# Mutations in a minibinder directed at a bacterial carrier domain

The target is a carrier domain-containing protein from Gammaproteobacteria, and the sequence used may represent just one domain of it.

Target sequence: MSDKMTQVRITDFILDRLSAQTHQPKENIDIQLPLANYGVDSIHALSLCAELEEWLNIEIEPTIAWDYPTIAQMAEFLESEVTAASR

Starting minibinder, 92 residues: SNEDWKKLKEEIKEAYGEDFVKILDEAEERIKNNVEDEKLREFIKEELTKRFREGLKILKDFGMSDERIKRKLKTLVPPMIEELKEKYKKLQ

The predicted pose of the binder on its target:
Amino acid sequence: MSDKMTQVRITDFILDRLSAQTHQPKENIDIQLPLANYGVDSIHALSLCAELEEWLNIEIEPTIAWDYPTIAQMAEFLESEVTAASR
Amino acid sequence: SNEDWKKLKEEIKEAYGEDFVKILDEAEERIKNNVEDEKLREFIKEELTKRFREGLKILKDFGMSDERIKRKLKTLVPPMIEELKEKYKKLQ
């Protein structure tokens, strides 16, 4: 259950930040659609990457937004990285 | 534009040194080697100029070291160019 809880927390964090960055209500952001659909560009991705690194205390490549272009995919990947880092 | 790109390179050289400028030189070379359309090259340079300025500000505001900033921006260059190529196609 811990893996799903971590993934849910990461999903909510990304939703909150994208909502703020794009000025869209969280309810209007579909976690299964590409971030680019909401006007998220490389600079939004870079800012999100920096915020996630600070929170999760892991190093994150800013390219994750291209490798995992939906919130759901990104959160799943980040959960796996957090698990690997916890040893 | 080319003028804005050249200005960015001069500003980065003065603030961060020659090693940081290499990221911009590598980006420029990648554009020349992978993009033949001159209007697309200009679009990419113009957009990269804006994104580098904004990205530098964001990462400096987080207190990130110059070395970490260099690594993140260098890693971002290839996918940024591909993203801009796709953005340009949609505008056509």
């Amino acid at each position: 259950m811990s893996d799903k809880m971590t993934q849910v927390r990461i999903t909510d964090f990304i939703l909150d930040r994208l909502s703020a960055q794009t000025h869209q209500p969280k309810e209007n952001i579909d976690i299964q659609l590409p971030l680019a659909n909401y006007g998220v560009d490389s600079i939004h991705a870079l800012s999100l990457c920096a915020e996630l690194e600070e929170w999760l205390n892991i190093e994150i490549e800013p390219t994750i937004a291209w490798d995992y272009p939906t919130i759901a995919q990104m959160a799943e990947f980040l959960e796996s990285e957090v698990t690997a880092a916890s040893r | 534009s080319n003028e804005d790109w050249k200005k960015l390179k001069e500003e980065i050289k003065e603030a961060y040194g020659e090693d940081f400028v290499k990221i911009l030189d590598e980006a420029e070379e990648r554009i020349k080697n992978n993009v033949e359309d001159e209007k697309l090259r200009e679009f990419i340079k113009e957009e990269l100029t804006k994104r580098f300025r904004e990205g530098l500000k964001i990462l400096k505001d987080f207190g990130m070291s110059d070395e970490r900033i260099k690594r993140k921006l260098k890693t971002l260059v290839p996918p940024m160019i591909e993203e801009l190529k796709e953005k340009y196609k949609k505008l056509q």

The target site runs along a helix, from Ser42, Ile43 and Leu46 to the acidic Glu51, Glu53 and Glu54, then through a loop bearing Glu59 and Pro62 to Trp66. The binder faces it with its third and fourth helices. All structures and binding effects here are computed estimates that experiments would have to confirm. Each mutant is compared with the incumbent, the best design so far.

## p.Arg51Met

Binder Arg51, in the third helix, hydrogen-bonds to target Ser42 and rests against Ile43. Its replacement by methionine is predicted to be tolerated, and the starting design remains the incumbent. Met51 contacts target Leu46 instead, so a long hydrophobic side chain may compensate for the lost interactions.

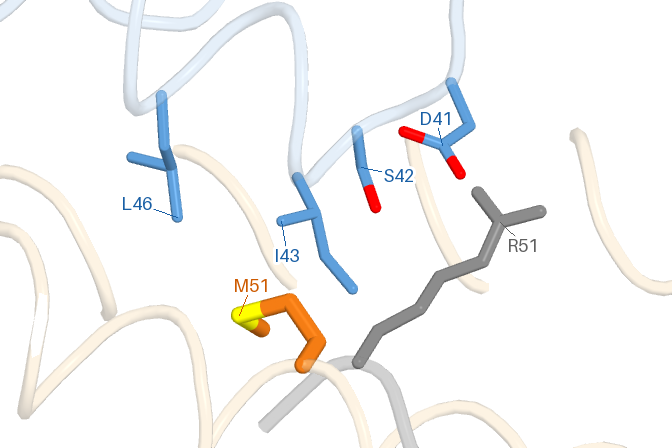
The p.Arg51Met mutation, with the old side chain gray, the new one orange, and target Asp41, Ser42, Ile43 and Leu46 blue. Throughout, dashed lines are the polar contacts of just the one model drawn; the text follows the consensus of the predictions, so the two can differ.

## p.Arg68Asp

In the binder's fourth helix, Arg68 forms a salt bridge with target Glu53. With aspartate here, predicted affinity falls sharply. Asp68 has no stable partner, and the third helix's contacts shift, with binder Glu54 leaving target Ile43. A negative charge facing the acidic end of the site is probably repelled.

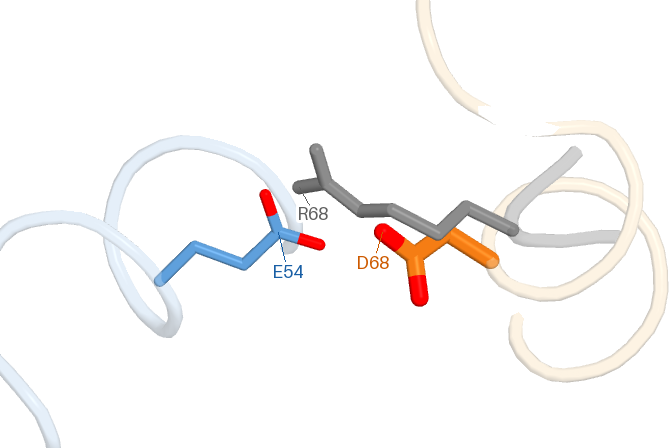
The p.Arg68Asp mutation and target Glu54, with the old binder superposed on the new pose.

## p.Glu83Asp

Binder Glu83, in the fourth helix, only grazes target Asp41, Ser42 and Trp66. Shortening it to aspartate is predicted to be damaging. Asp83 nevertheless lies against target Trp66 and hydrogen-bonds to it, so the contacts do not explain the loss.

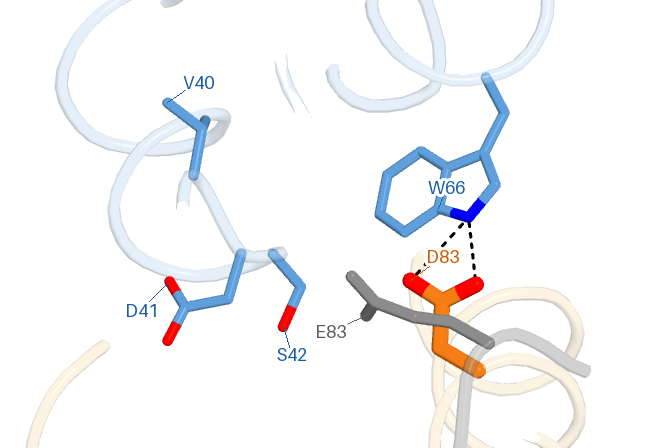
The p.Glu83Asp mutation beside target Val40, Asp41, Ser42 and Trp66.

## p.Met80His

Histidine replaces binder Met80, a fourth-helix residue resting on target Ser42. Predicted affinity decreases. His80 keeps the same partner, but a rigid, polar ring may fit there less well than flexible, nonpolar methionine.

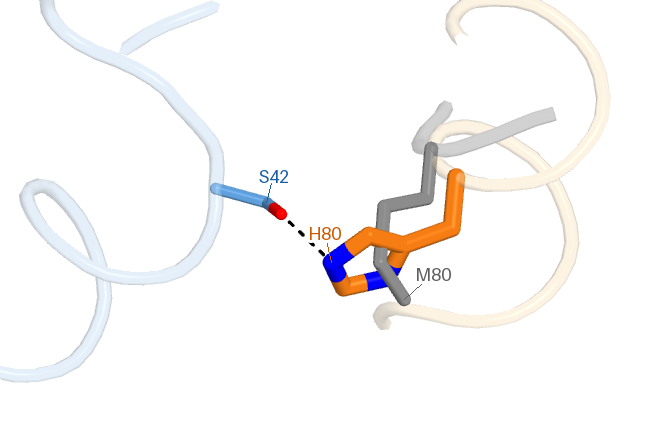
The p.Met80His mutation with target Ser42.

## p.Glu83His

This mutant puts histidine in place of binder Glu83, at the fringe of target Asp41, Ser42 and Trp66. Predicted affinity decreases greatly. No reliable bound arrangement emerges, so new contacts cannot be assigned. Together with the aspartate result, this suggests that both the reach and the chemistry of glutamate matter.

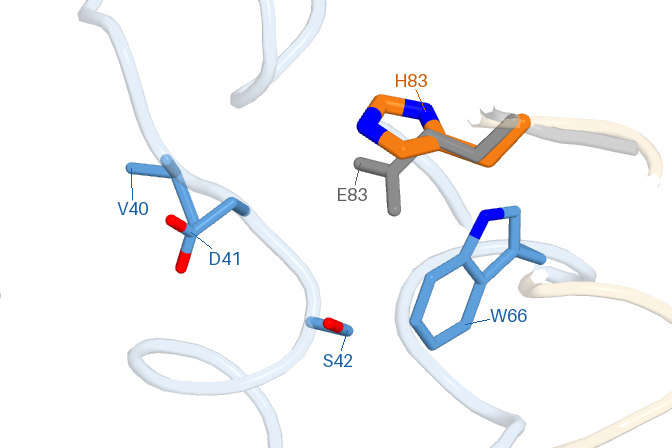
The p.Glu83His mutant overlaid on the earlier design's pose, with target Val40, Asp41, Ser42 and Trp66.

## p.Glu54His

Binder Glu54, in the third helix, lies against target Ile43. When it becomes histidine, predicted affinity falls. His54 makes no lasting contact with the target, perhaps because its ring cannot settle beside Ile43 as a flexible chain can.

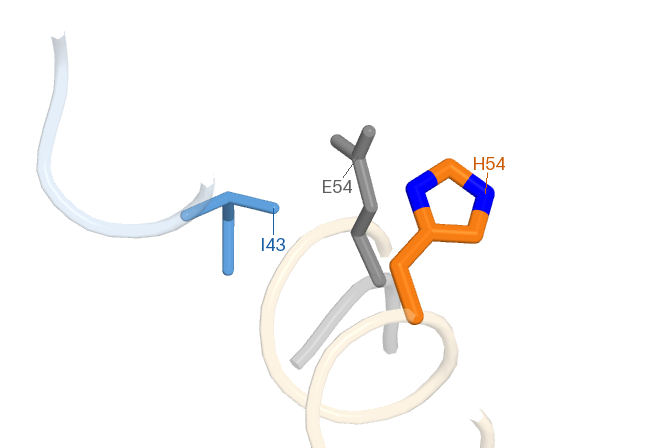
The p.Glu54His mutation with target Ile43.

## p.Leu73Ala

Binder Leu73, in the fourth helix, makes only marginal contact with target Leu46. Truncation to alanine is predicted to be damaging. Ala73 has no persistent target contact. Since little direct contact is lost, leucine may matter mainly by supporting the binder's own helical packing.

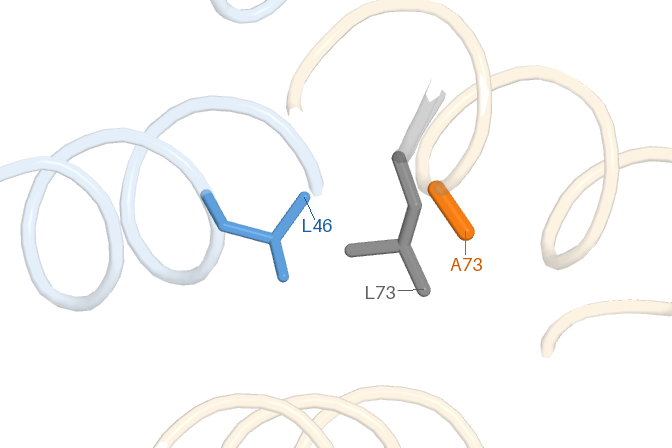
The p.Leu73Ala mutation with target Leu46.

## p.Arg51Gly

Glycine removes the side chain with which binder Arg51 engages target Ser42 and Ile43. Predicted affinity decreases. Gly51 just brushes Ile43 and, unlike methionine, offers nothing in exchange for the hydrogen bond. Its flexibility may also destabilize the helix.

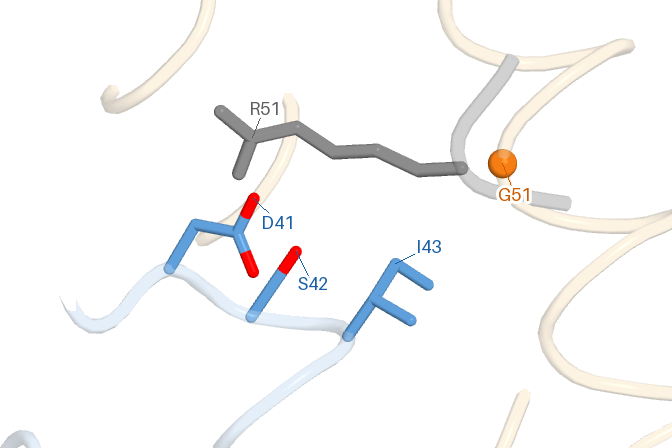
The p.Arg51Gly mutation near target Asp41, Ser42 and Ile43.

## p.Glu54Gln

Binder Glu54, the neighbour of target Ile43, changes to its amide counterpart, glutamine. Predicted affinity rises, and this mutant becomes the incumbent. Gln54 touches Ile43 only lightly, so added contact does not explain the gain. Glutamine plausibly helps by removing a negative charge near an acidic target while preserving glutamate's shape, which histidine does not.

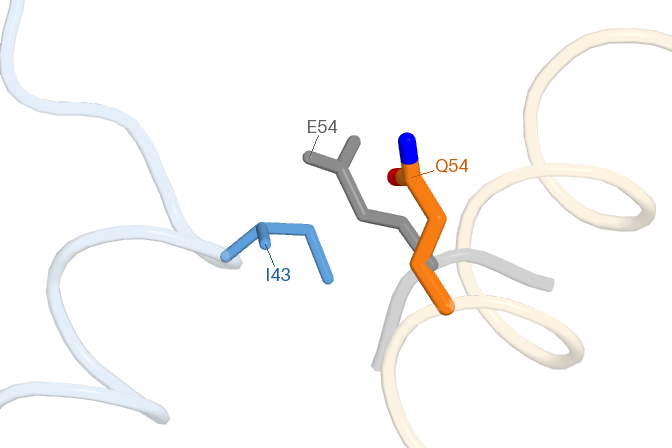
The p.Glu54Gln mutation with target Ile43.

## p.Ile58Leu

With Gln54 carried forward, leucine replaces binder Ile58, which meets target Ser47 from the third helix. The mutation is predicted to be damaging. Leu58 still meets Ser47, leaving no obvious explanation in the contacts, although the different branching may alter the fit.

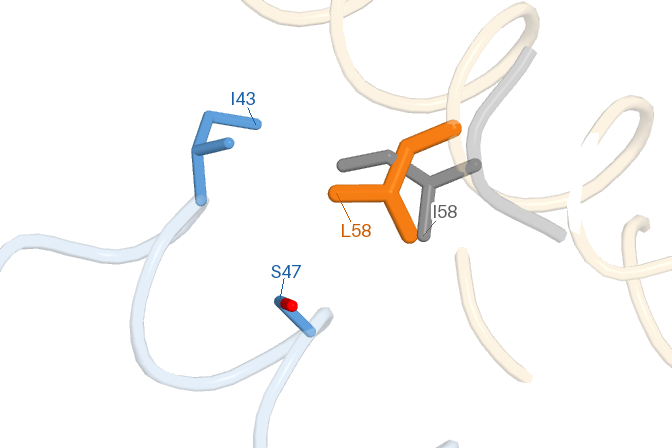
The p.Ile58Leu mutation beside target Ile43 and Ser47.

## p.Leu59Val

Binder Leu59, also in the third helix, makes a hydrophobic contact with target Leu46. On substitution with valine, predicted affinity falls. Val59 retains the contact, but its shorter side chain may fill the space less completely, and valine is generally less favorable in helices.

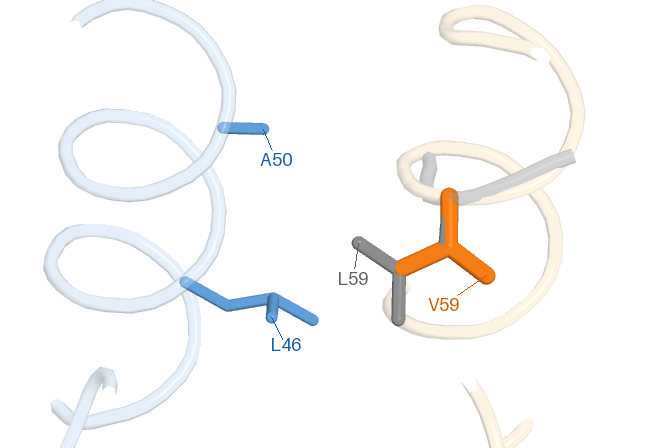
The p.Leu59Val mutation with target Leu46 and Ala50.

## p.Arg68Glu

Glutamate replaces binder Arg68, the salt-bridge partner of target Glu53. This is predicted to be severely damaging, and the complex can no longer be modelled with confidence. As with aspartate, the likely cause is repulsion from the target's nearby carboxylates.

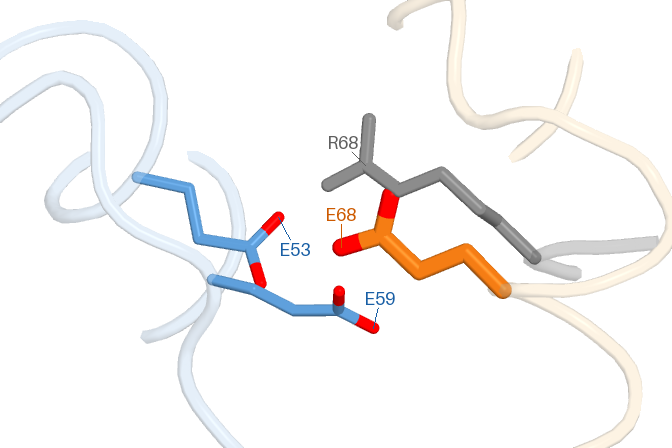
The p.Arg68Glu mutant overlaid on the earlier design's pose, with target Glu53 and Glu59.

## p.Arg51Val

Binder Arg51, which contacts target Ser42 and Ile43, now becomes valine. Predicted affinity decreases. Val51 keeps the Ile43 contact but lacks the hydrogen bond. Elsewhere, binder Leu59 loses target Leu46, and binder Glu83 loses the contacts it makes in the incumbent with target Asp41 and the Ser42 backbone. Taken with methionine and glycine, this suggests that position 51 needs length more than charge.

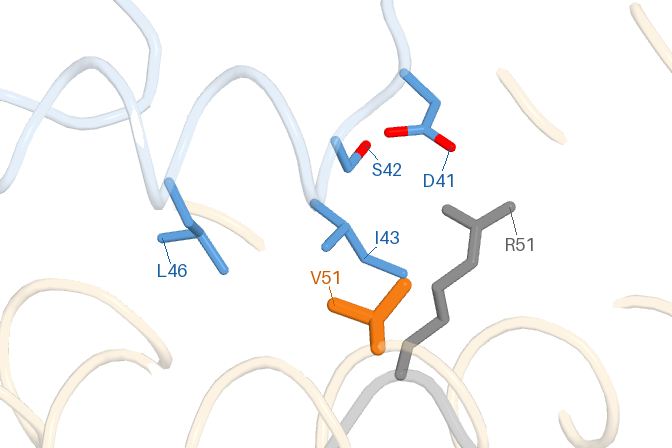
The p.Arg51Val mutation near target Asp41, Ser42, Ile43 and Leu46.

## p.Met64Tyr

Binder Met64, in the loop between the third and fourth helices, scarcely reaches target Ala50 and Glu53. Tyrosine here is predicted to be advantageous, and it joins Gln54 in a new incumbent. Tyr64 sits against both target residues and hydrogen-bonds to Glu53, while binder Thr75 gains contact with target Pro62. The ring probably fills underused space, with its hydroxyl well suited to the neighbouring carboxylate.

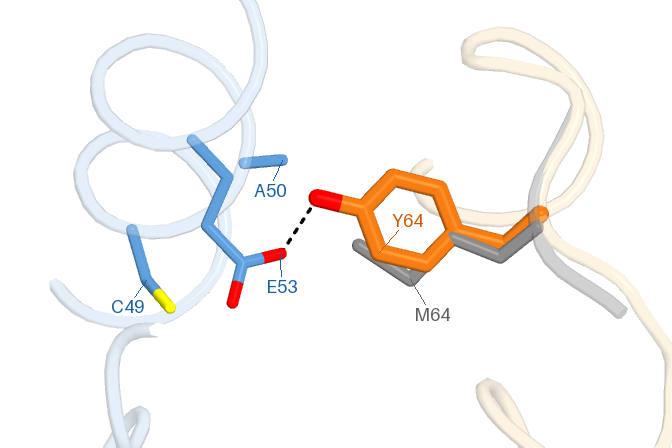
The p.Met64Tyr mutation beside target Cys49, Ala50 and Glu53.

## p.Phe62Lys

Binder Phe62, in the third helix, covers target Ala50, Glu51 and Glu54. Lysine leaves predicted affinity essentially unchanged, so the incumbent keeps phenylalanine. Lys62 still lies along target Ala50 and Glu51 and forms a salt bridge with target Glu54, which may offset the loss of the aromatic ring.

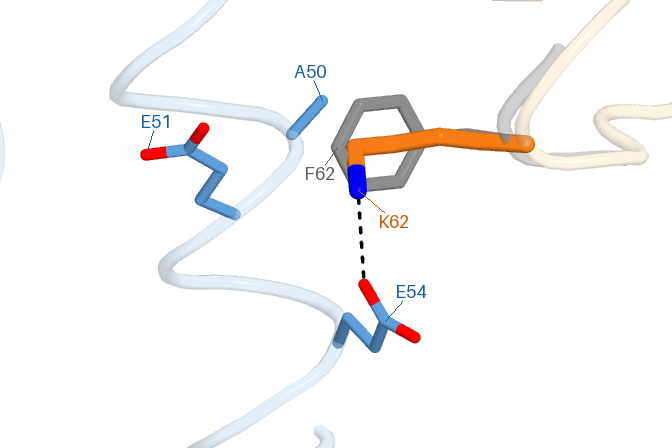
The p.Phe62Lys mutation with target Ala50, Glu51 and Glu54.

## p.Arg68Val

Valine takes the place of binder Arg68, still paired with target Glu53. The mutation is predicted to be tolerated but is not carried forward. Val68 has no stable target contact, and binder Tyr64 no longer packs against Glu53. The salt bridge thus appears dispensable, at least with Tyr64 present, suggesting that the acidic replacements suffer chiefly from their negative charge.

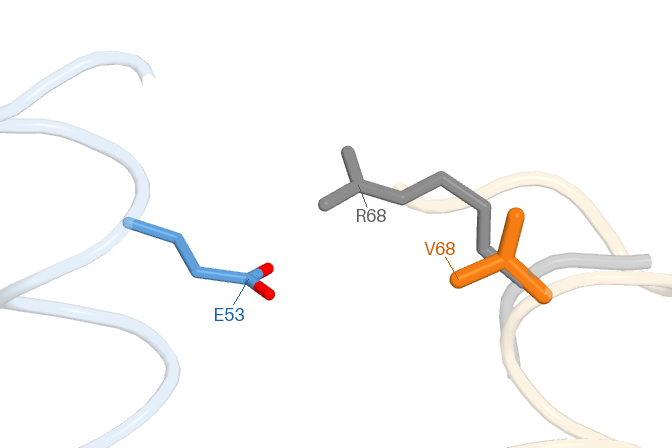
The p.Arg68Val mutation with target Glu53.

## p.Glu54Gln/p.Met64Tyr

The best design overall carries p.Glu54Gln/p.Met64Tyr. Its predicted affinity increases greatly over that of the starting design, and its interface is modelled with confidence.

Final sequence: SNEDWKKLKEEIKEAYGEDFVKILDEAEERIKNNVEDEKLREFIKEELTKRFRQGLKILKDFGYSDERIKRKLKTLVPPMIEELKEKYKKLQ

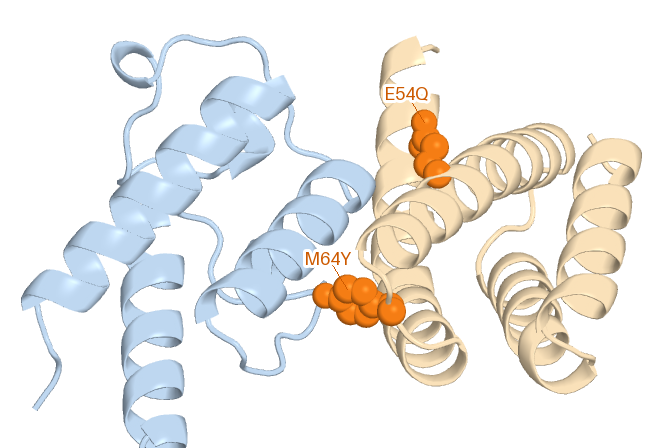
The whole final complex, with the target pale blue, the binder pale orange and the p.Glu54Gln/p.Met64Tyr side chains as orange spheres.

Against this target, the predictions favor a hydrophobic centre, with binder Ile58 on target Ser47, Leu59 on Leu46 and Met80 on Ser42, and Leu73 retained nearby. Even conservative changes at positions 58 and 59 lower predicted affinity. Binder Leu76 spans target Ser42, Leu46, Pro62 and Trp66, flanked by binder Thr75 and Pro79, although none of these three is tested by mutation.

Toward target Ser42 and Ile43, the predictions favor a long side chain at binder position 51, either arginine or methionine, and glutamine at 54. They also favor glutamate at 83, which hydrogen-bonds to target Ser42 in the final model despite lying close to the like-charged Asp41.

At the acidic end, the favored binder has tyrosine at 64 and phenylalanine or lysine at 62, while 68 can be arginine or valine. Binder Arg71 and Lys72, both untested, form salt bridges with target Glu59 and Glu53, respectively. The predictions argue against small residues at 51 and 73, histidine at 54 or 80 and aspartate at 83, and most strongly against histidine at 83 or a negative charge at 68.